The target is 3-dehydroquinate dehydratase from Maricaulis maris.

Target sequence: MTQPIHILNGPNLNLLGTREPDVYGTLSLKEIEQACARHARDLGYEILFRQSNHEGELIDWLHDANVNACAVVFNPAAFTHTSVALHDAVRAIEPPVIEVHLSQTAAREAFRHHSYIALAARGSITGLGLQSYLLGINAAITSLGN

Starting minibinder: SLFKFQVTWLGIIAQGVLDPKTNNMVLKFINKGEEVAILKLNVKSEEARKRAKAELQQSKKVSAREQKTMADMFDMMMGVLAQ

Modelled complex:
Amino acid sequence: MTQPIHILNGPNLNLLGTREPDVYGTLSLKEIEQACARHARDLGYEILFRQSNHEGELIDWLHDANVNACAVVFNPAAFTHTSVALHDAVRAIEPPVIEVHLSQTAAREAFRHHSYIALAARGSITGLGLQSYLLGINAAITSLGN
Amino acid sequence: SLFKFQVTWLGIIAQGVLDPKTNNMVLKFINKGEEVAILKLNVKSEEARKRAKAELQQSKKVSAREQKTMADMFDMMMGVLAQ
């Protein structure tokens, strides 16, 4: 049996579709989940899709993925730029973690140019909107090898 | 509006600009701070994708392992962007 891909979403992503449409578009997090589920299933994988505004909960979910996931696609949102704790959690687990962002963070505010998660993640994708997640799934599966 | 995006994978950076109206893409590969490949293709054209991948695999600026990494990155991207 193939373990699911865990797709973990950080703070405020539950508000997608209602704020900053010039940055994030009008796509809701539920629509992202549905597209991810279809894409993963077409590649032979199930997903577990979760969102939290709480740093500690995201840490616990990364620890859970260490036991229960074949790979992780992680949009850490604002914690990307601040969380040593999430960096350490990503570094501590065995499944590959692919960092994703809807927007191109390098083209935004200076405080978004650095990612603590990128230092520990297997790879990162920014700037493709929904397709960042879909590509994150592809990268996760590729990282499982041949 | 153009999609400006970046993929980082095993130490290699791919930076892309995709025009969603035309499906034309410019894709640069950067290894160790150096541009080691640049591809221009229409992502919806199977022939263009094959030609671009063949060009990428013939790059002499990278090791065989790095060349495989770039090819894998290209396939990952086309598996999403060509659809």
């Amino acid at each position: 049996m193939t373990q699911p891909i865990h797709i973990l979403n950080g703070p405020n992503l539950n508000l997608l579709g209602t704020r900053e449409p010039d940055v994030y578009g009008t796509l809701s997090l539920k629509e992202i989940e549905q597209a991810c589920a279809r894409h993963a299933r077409d590649l032979g994988y199930e997903i577990l899709f979760r969102q939290s505004n709480h740093e500690g909960e995201l840490i616990d979910w990364l620890h859970d993925a260490n036991v229960n996931a074949c790979a992780v696609v992680f949009n850490p949102a604002a914690f990307t730029h601040t969380s040593v704790a999430l960096h350490d959690a990503v570094r501590a687990i065995e499944p590959p973690v692919i960092e994703v962002h809807l927007s191109q963070t390098a083209a935004r505010e200076a405080f978004r140019h650095h990612s603590y998660i990128a230092l520990a993640a297997r790879g990162s994708i920014t700037g493709l909107g929904l397709q960042s997640y879909l590509l994150g799934i592809n990268a996760a599966i590729t990282s499982l090898g041949n | 509006s153009l999609f400006k995006f970046q993929v980082t994978w095993l130490g290699i950076i791919a930076q892309g600009v995709l025009d969603p109206k035309t499906n034309n893409m410019v894709l640069k590969f950067i290894n160790k701070g150096e541009e080691v490949a640049i591809l221009k293709l229409n992502v919806k054209s199977e022939e263009a994708r094959k030609r671009a991948k063949a060009e990428l695999q013939q790059s002499k600026k990278v090791s065989a392992r790095e060349q495989k990494t770039m090819a894998d990155m290209f396939d990952m991207m086309m598996g999403v962007l060509a659809q």

Every structure and binding outcome here is a computer prediction, not a measurement.

## Round 1: Positions 5 and 6

First comes p.Phe5Tyr/p.Gln6Tyr, and predicted affinity worsens. The binder's Tyr5 lies against target Gly127 and Leu128, as phenylalanine did. Its neighbour on the first strand, Tyr6, keeps a backbone hydrogen bond to target Thr126 and adds packing on Gln104. Farther along, however, binder Trp9 loses target Ile98, Ala139 and Ser143, which may outweigh the gains. The starting design remains the incumbent.

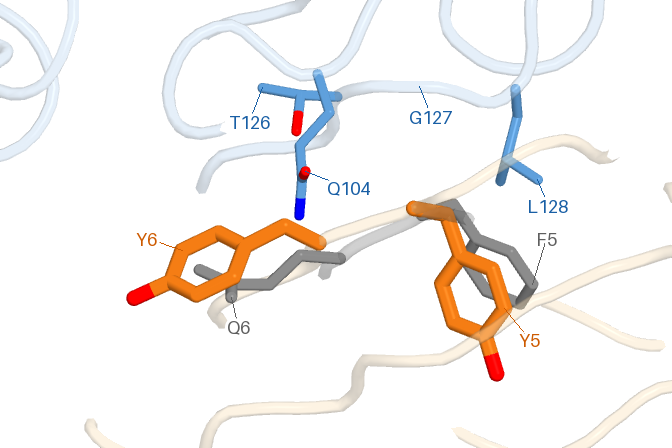
The p.Phe5Tyr/p.Gln6Tyr mutations, with old side chains gray, new ones orange, and target Gln104, Thr126, Gly127 and Leu128 blue. Only one of the repeated predictions is pictured each time, with dashes for its possible hydrogen bonds; the discussion ignores those that don't recur across predictions.

## Round 2: Positions 6 and 77

If p.Gln6Lys/p.Met77Trp goes ahead, the incumbent is expected to remain by far the better binder. Originally, binder Gln6 pairs with target Thr126, while Met77, on the binder's second helix, rests on target Leu135. The variant cannot be placed reliably, so no new contacts explain the loss.

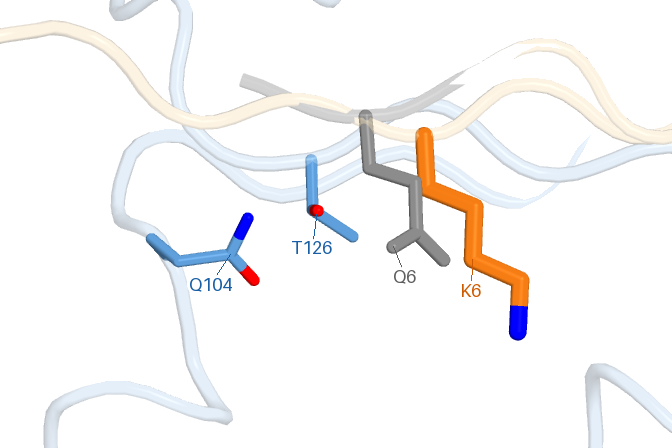
The p.Gln6Lys mutation beside target Gln104 and Thr126.

## Round 3: Positions 9 and 77

Per the model, p.Trp9Tyr/p.Met77Trp probably lowers affinity sharply. Binder Tyr9 gives up target Ile98 but hydrogen-bonds to Ser143 and Asn146. Binder Trp77 reaches target Leu128 as well as Leu135, while binder Leu81 loses its hold on Leu128. Two poor variants now share Trp77, suggesting that its bulky ring disturbs nearby packing.

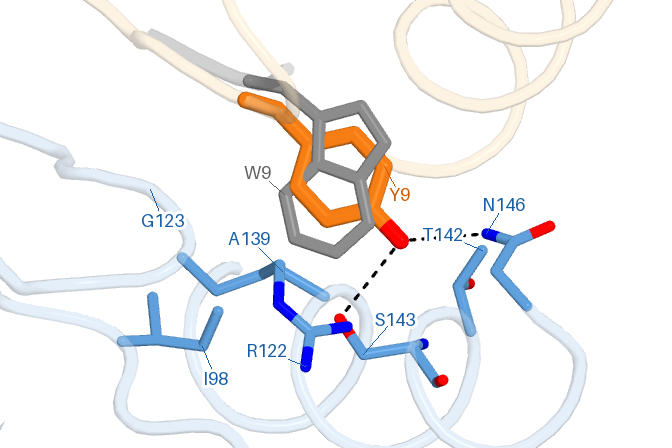
The p.Trp9Tyr mutation among target Ile98, Arg122, Ser143 and Asn146.

## Round 4: Positions 5 and 81

For the p.Phe5Leu/p.Leu81Ser variant, computed binding strength shrinks greatly. In the incumbent, Phe5 and Leu81 both cover target Leu128, one from the strand and one from the helix. No dependable bound structure emerges for the variant, but losing a ring and introducing a small polar serine plausibly strips away that hydrophobic cover.

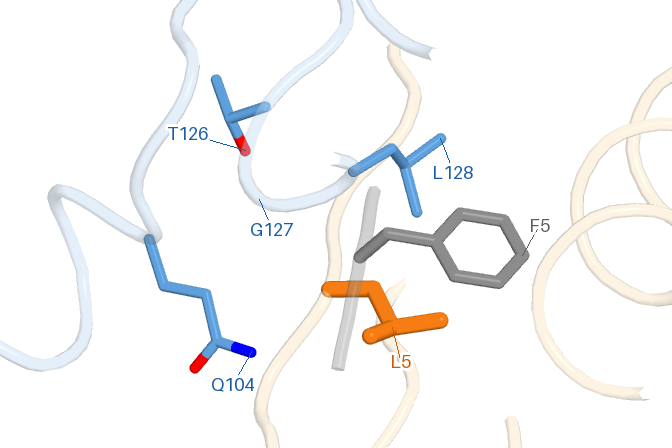
The p.Phe5Leu mutation near target Gly127 and Leu128.

## Round 5: Positions 6, 8, 25 and 76

Next is p.Gln6Glu/p.Thr8Arg/p.Met25Ile/p.Met76Leu, and predicted affinity worsens greatly. Binder positions 6 and 8 keep their backbone bonds to target Thr126 and Ser124, and position 25, on the third strand, still makes no lasting contact.

Binder Leu76 packs against target Leu135 and Asn138, but loses Thr142 and the backbone hydrogen bond to Asn138. Binder Met77 and Val80 also shed contacts. Branched leucine may seat the helix less well than flexible methionine, though any of the four mutations could contribute.

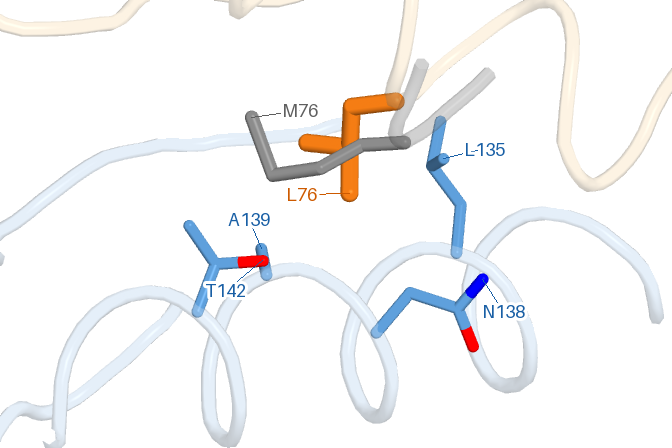
The p.Met76Leu mutation with target Leu135, Asn138, Ala139 and Thr142.

## Round 6: Positions 3 and 8

If p.Phe3Tyr/p.Thr8His goes ahead, the incumbent is roughly matched in predicted binding. Binder Tyr3 still offers target Leu128 an aromatic ring. Binder His8 preserves the bond to target Ser124, which runs between backbones and needs no particular side chain. With no clear gain, the incumbent stays.

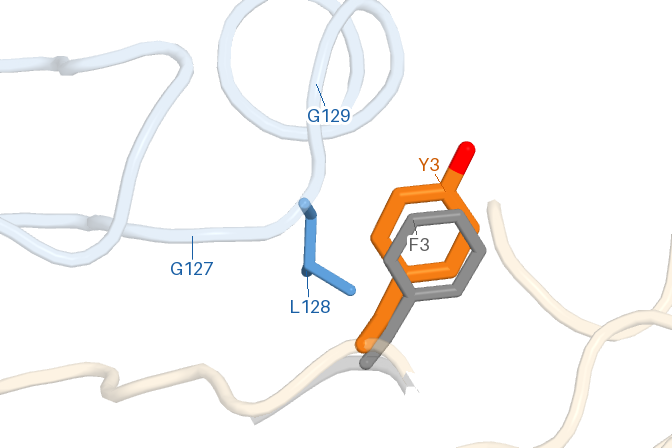
The p.Phe3Tyr mutation alongside target Gly127, Leu128 and Gly129.

## Round 7: Positions 5 and 8

Per the model, p.Phe5Ala/p.Thr8Leu probably causes a large drop in affinity. Binder Ala5 still meets target Gly127 but no longer reaches Leu128. The binder shifts, and its Trp9 loses target Ile98, Arg122 and Ser143. New contacts, including binder Leu8 packing against target Ser124, apparently cannot compensate.

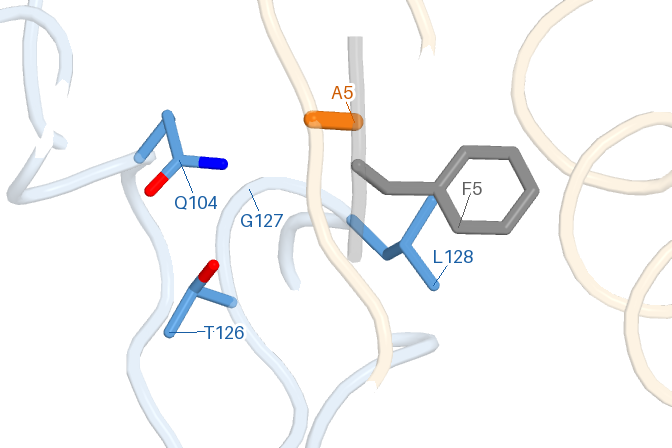
The p.Phe5Ala mutation with target Gln104, Gly127 and Leu128.

## Round 8: Positions 5 and 9

For the p.Phe5Tyr/p.Trp9Glu variant, modelled binding strength falls steeply, and its position on the target is uncertain. The incumbent's Trp9 covers a patch that includes target Ile98 and Ala139, where burying a charged glutamate could be costly. Binder Tyr5, which adds a hydroxyl to the ring facing target Leu128, may share the blame.

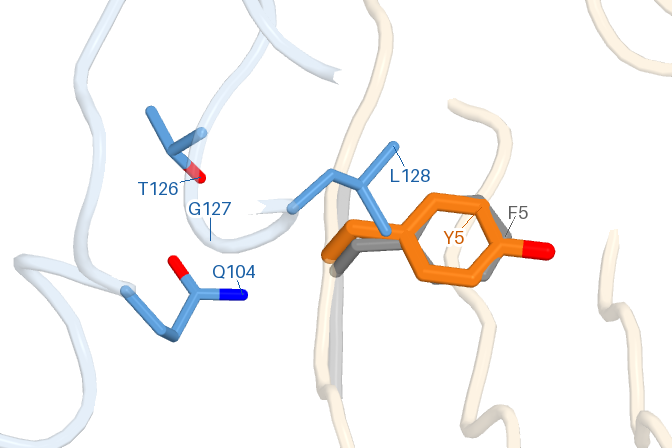
The p.Phe5Tyr mutation next to target Thr126, Gly127 and Leu128.

## Round 9: Positions 9 and 77

Now comes p.Trp9Tyr/p.Met77Ile, and predicted affinity improves. Binder Tyr9 trades packing on target Ile98 and Ala139 for hydrogen bonds to Ser143 and Asn146, while binder Ile77 keeps target Leu135. The binder's Leu10 gains a backbone bond to target Arg122, and its Asp72 meets target Thr142.

This variant differs from that of round 3 only at position 77, so isoleucine is clearly preferred to tryptophan here, perhaps because it fits a limited space. Both mutations carry forward.

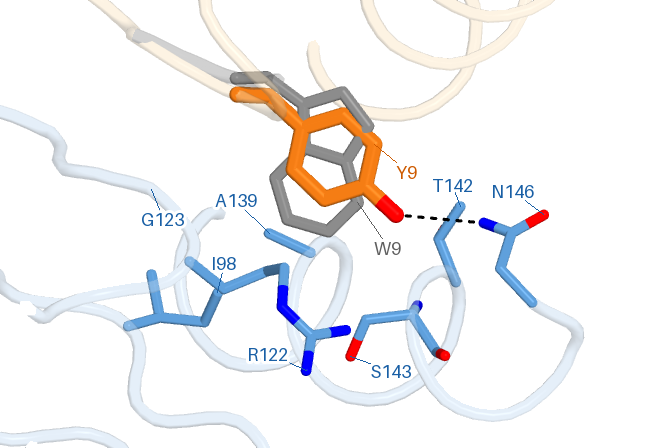
The p.Trp9Tyr mutation with target Arg122, Thr142, Ser143 and Asn146.

## Round 10: Positions 4 and 9

If p.Lys4Gln/p.Tyr9Gln goes ahead, the incumbent is slightly outperformed in predicted binding. Binder Lys4 only grazed the target, but Gln4 takes over from Gln6 in pairing with target Thr126, sliding the strand by two residues. Binder Phe3 now covers target Gly127 and Leu128, and binder Phe5 moves to target Ile125.

Binder Gln9 retains none of tyrosine's steady contacts, so the rearranged packing may just offset that loss. The variant becomes the incumbent.

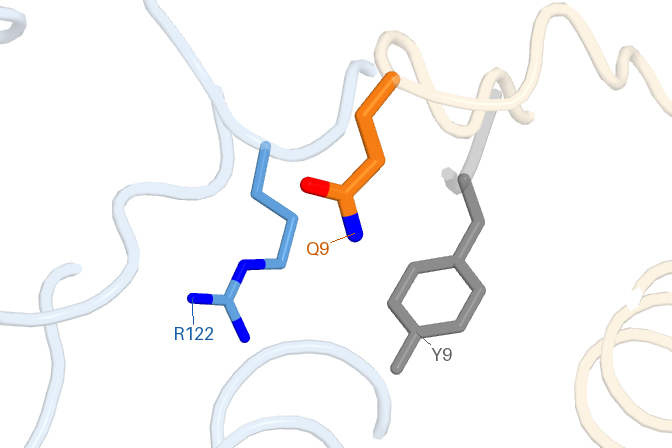
The p.Tyr9Gln mutation and target Arg122, with the old binder laid onto the new pose.

## Round 11: Positions 3, 76, 77 and 80

Per the model, p.Phe3Asp/p.Met76Leu/p.Ile77Asp/p.Val80Arg probably lowers affinity drastically. No trustworthy pose is found, but the old contacts suggest why. Binder Phe3, Ile77 and Val80 together cover target Leu128, Leu134 and Leu135, and all three become charged, a poor match for leucines. The binder also loses Met76, its partner for target Asn138 and Ala139.

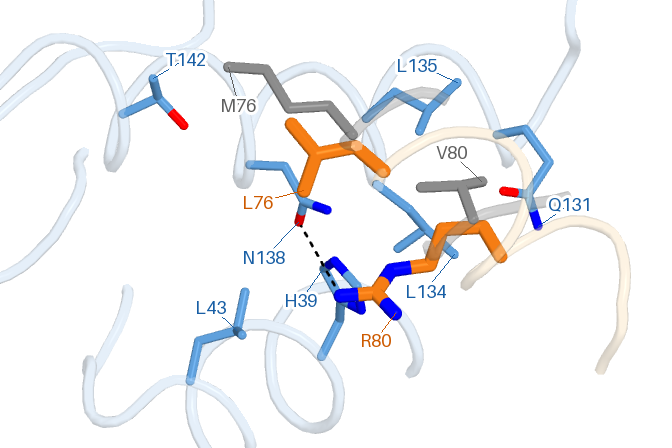
The p.Met76Leu/p.Val80Arg mutations amid target Gln131, Leu134, Leu135 and Asn138.

## Round 12: Positions 3 and 51

For the p.Phe3Lys/p.Arg51Ala variant, expected binding strength shrinks sharply. Where binder Phe3 covered target Gly127 and Leu128, Lys3 merely brushes target Gln131, and the strand slips back to its earlier pairing. Position 51, on the binder's first helix, has no stable target contact either way, making the lost ring the likelier cause.

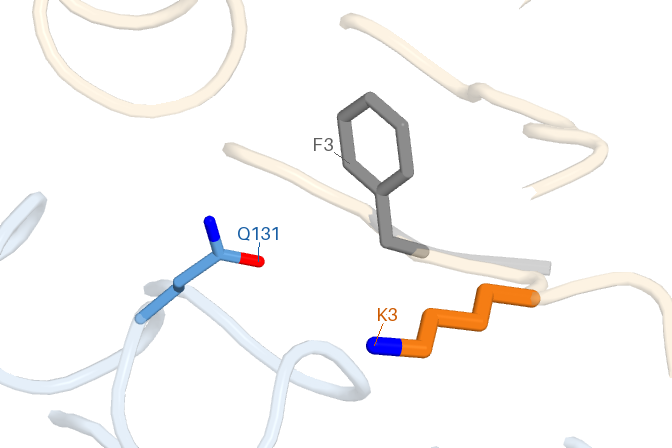
The p.Phe3Lys mutation and target Gln131, with the old binder superimposed on the new pose.

## Round 13: Positions 4, 5, 7 and 9

Next is p.Gln4Val/p.Phe5Trp/p.Val7Met/p.Gln9Tyr, and predicted affinity improves. The strand returns to its original alignment: binder Val4 only skims the surface, while Gln6 and Thr8 pair with target Thr126 and Ser124.

Binder Trp5 covers target Gly127 and Leu128. Binder Met7, replacing a valine that hardly made contact, takes over target Ile125 and Leu135 from the old Phe5. Binder Tyr9 engages target Arg122 and Ala139 and hydrogen-bonds to Ser143. Larger side chains plausibly fill this surface better, though none can be credited alone. All four mutations carry forward.

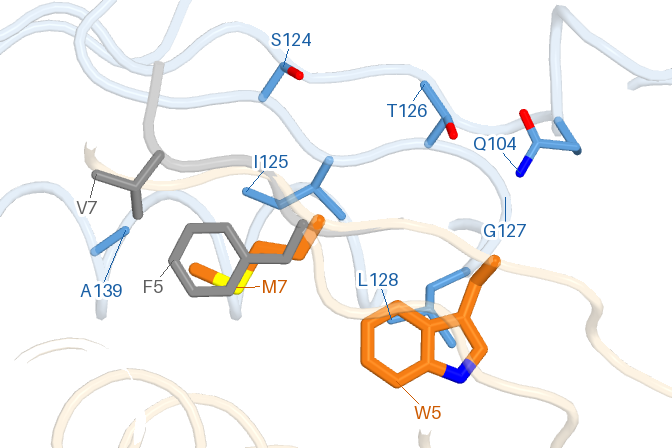
The p.Phe5Trp/p.Val7Met mutations by target Ile125, Gly127 and Leu128, with the old binder laid onto the new pose.

## Round 14: Positions 8 and 79

If p.Thr8Asn/p.Gly79Leu goes ahead, the incumbent is predicted to remain the better binder. Binder Leu79 packs against target Leu43 and Asn138, where glycine offered little. But binder Asn8 keeps only the backbone pairing with target Ser124, losing threonine's side-chain bonds. The bonds from binder Tyr9 and Leu10 to target Ser143 and Arg122 also disappear, suggesting that the strand loses more than the helix gains.

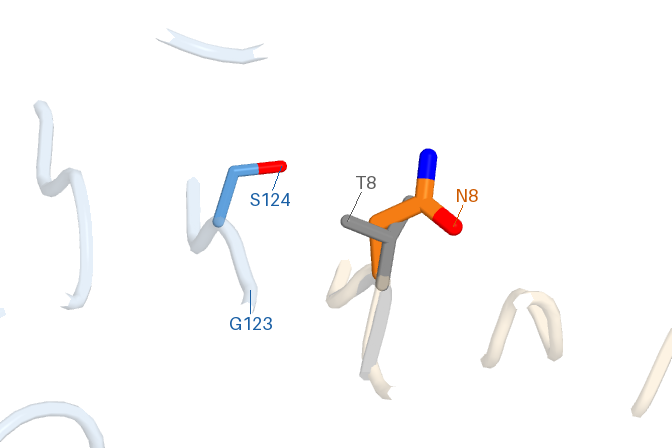
The p.Thr8Asn mutation opposite target Gly123 and Ser124.

## Round 15: Positions 6 and 8

Per the model, p.Gln6Ile/p.Thr8Gln probably lowers affinity slightly. Both backbone pairings survive, and binder Ile6 adds packing on target Gln104. However, threonine's hydroxyl bonds to target Ser124 vanish again, and binder Tyr9 loses target Ala139 and its bond to Ser143. Those losses may explain why the incumbent holds.

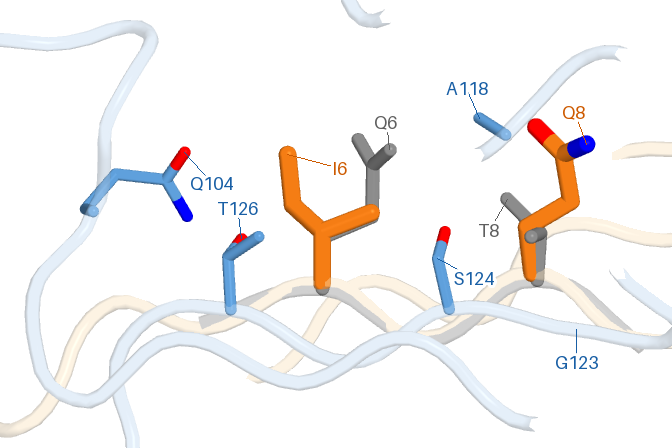
The p.Gln6Ile/p.Thr8Gln mutations with target Gln104, Ser124 and Thr126.

## What this target wants

The best design comes from round 13. It carries p.Lys4Val/p.Phe5Trp/p.Val7Met/p.Trp9Tyr/p.Met77Ile relative to the start and is predicted to bind far better.

Final sequence: SLFVWQMTYLGIIAQGVLDPKTNNMVLKFINKGEEVAILKLNVKSEEARKRAKAELQQSKKVSAREQKTMADMFDMIMGVLAQ

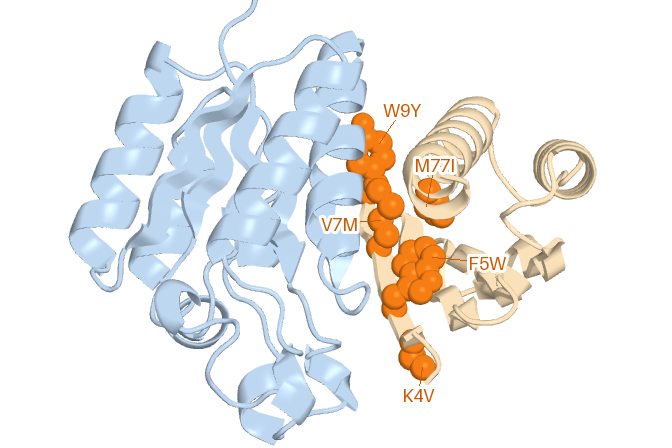
The final complex, with the target pale blue, the binder pale orange and side chains that differ from the start as orange spheres.

The predictions favor a binder strand whose positions 6, 8 and 10 pair with the backbone of target Thr126, Ser124 and Arg122. Threonine at 8 can add hydroxyl bonds, though histidine is tolerated in an earlier design. Along this strand, they favor aromatic rings at 3 and 5 over target Leu128, methionine at 7 against target Ile125 and Leu135, and tyrosine at 9 for both packing and hydrogen bonding. That tyrosine appears dispensable when the strand slides.

On the binder's helix, they favor moderately sized hydrophobic residues: Met76 against target Asn138, Ala139 and Thr142, with Ile77 and Val80 around target Leu135.

They disfavor tryptophan at binder position 77. Less certainly, because these mutations come in groups, they also disfavor leucine at 76, tyrosine or a smaller nonaromatic residue at 5, serine at 81, and charges at 3, 9, 77 or 80.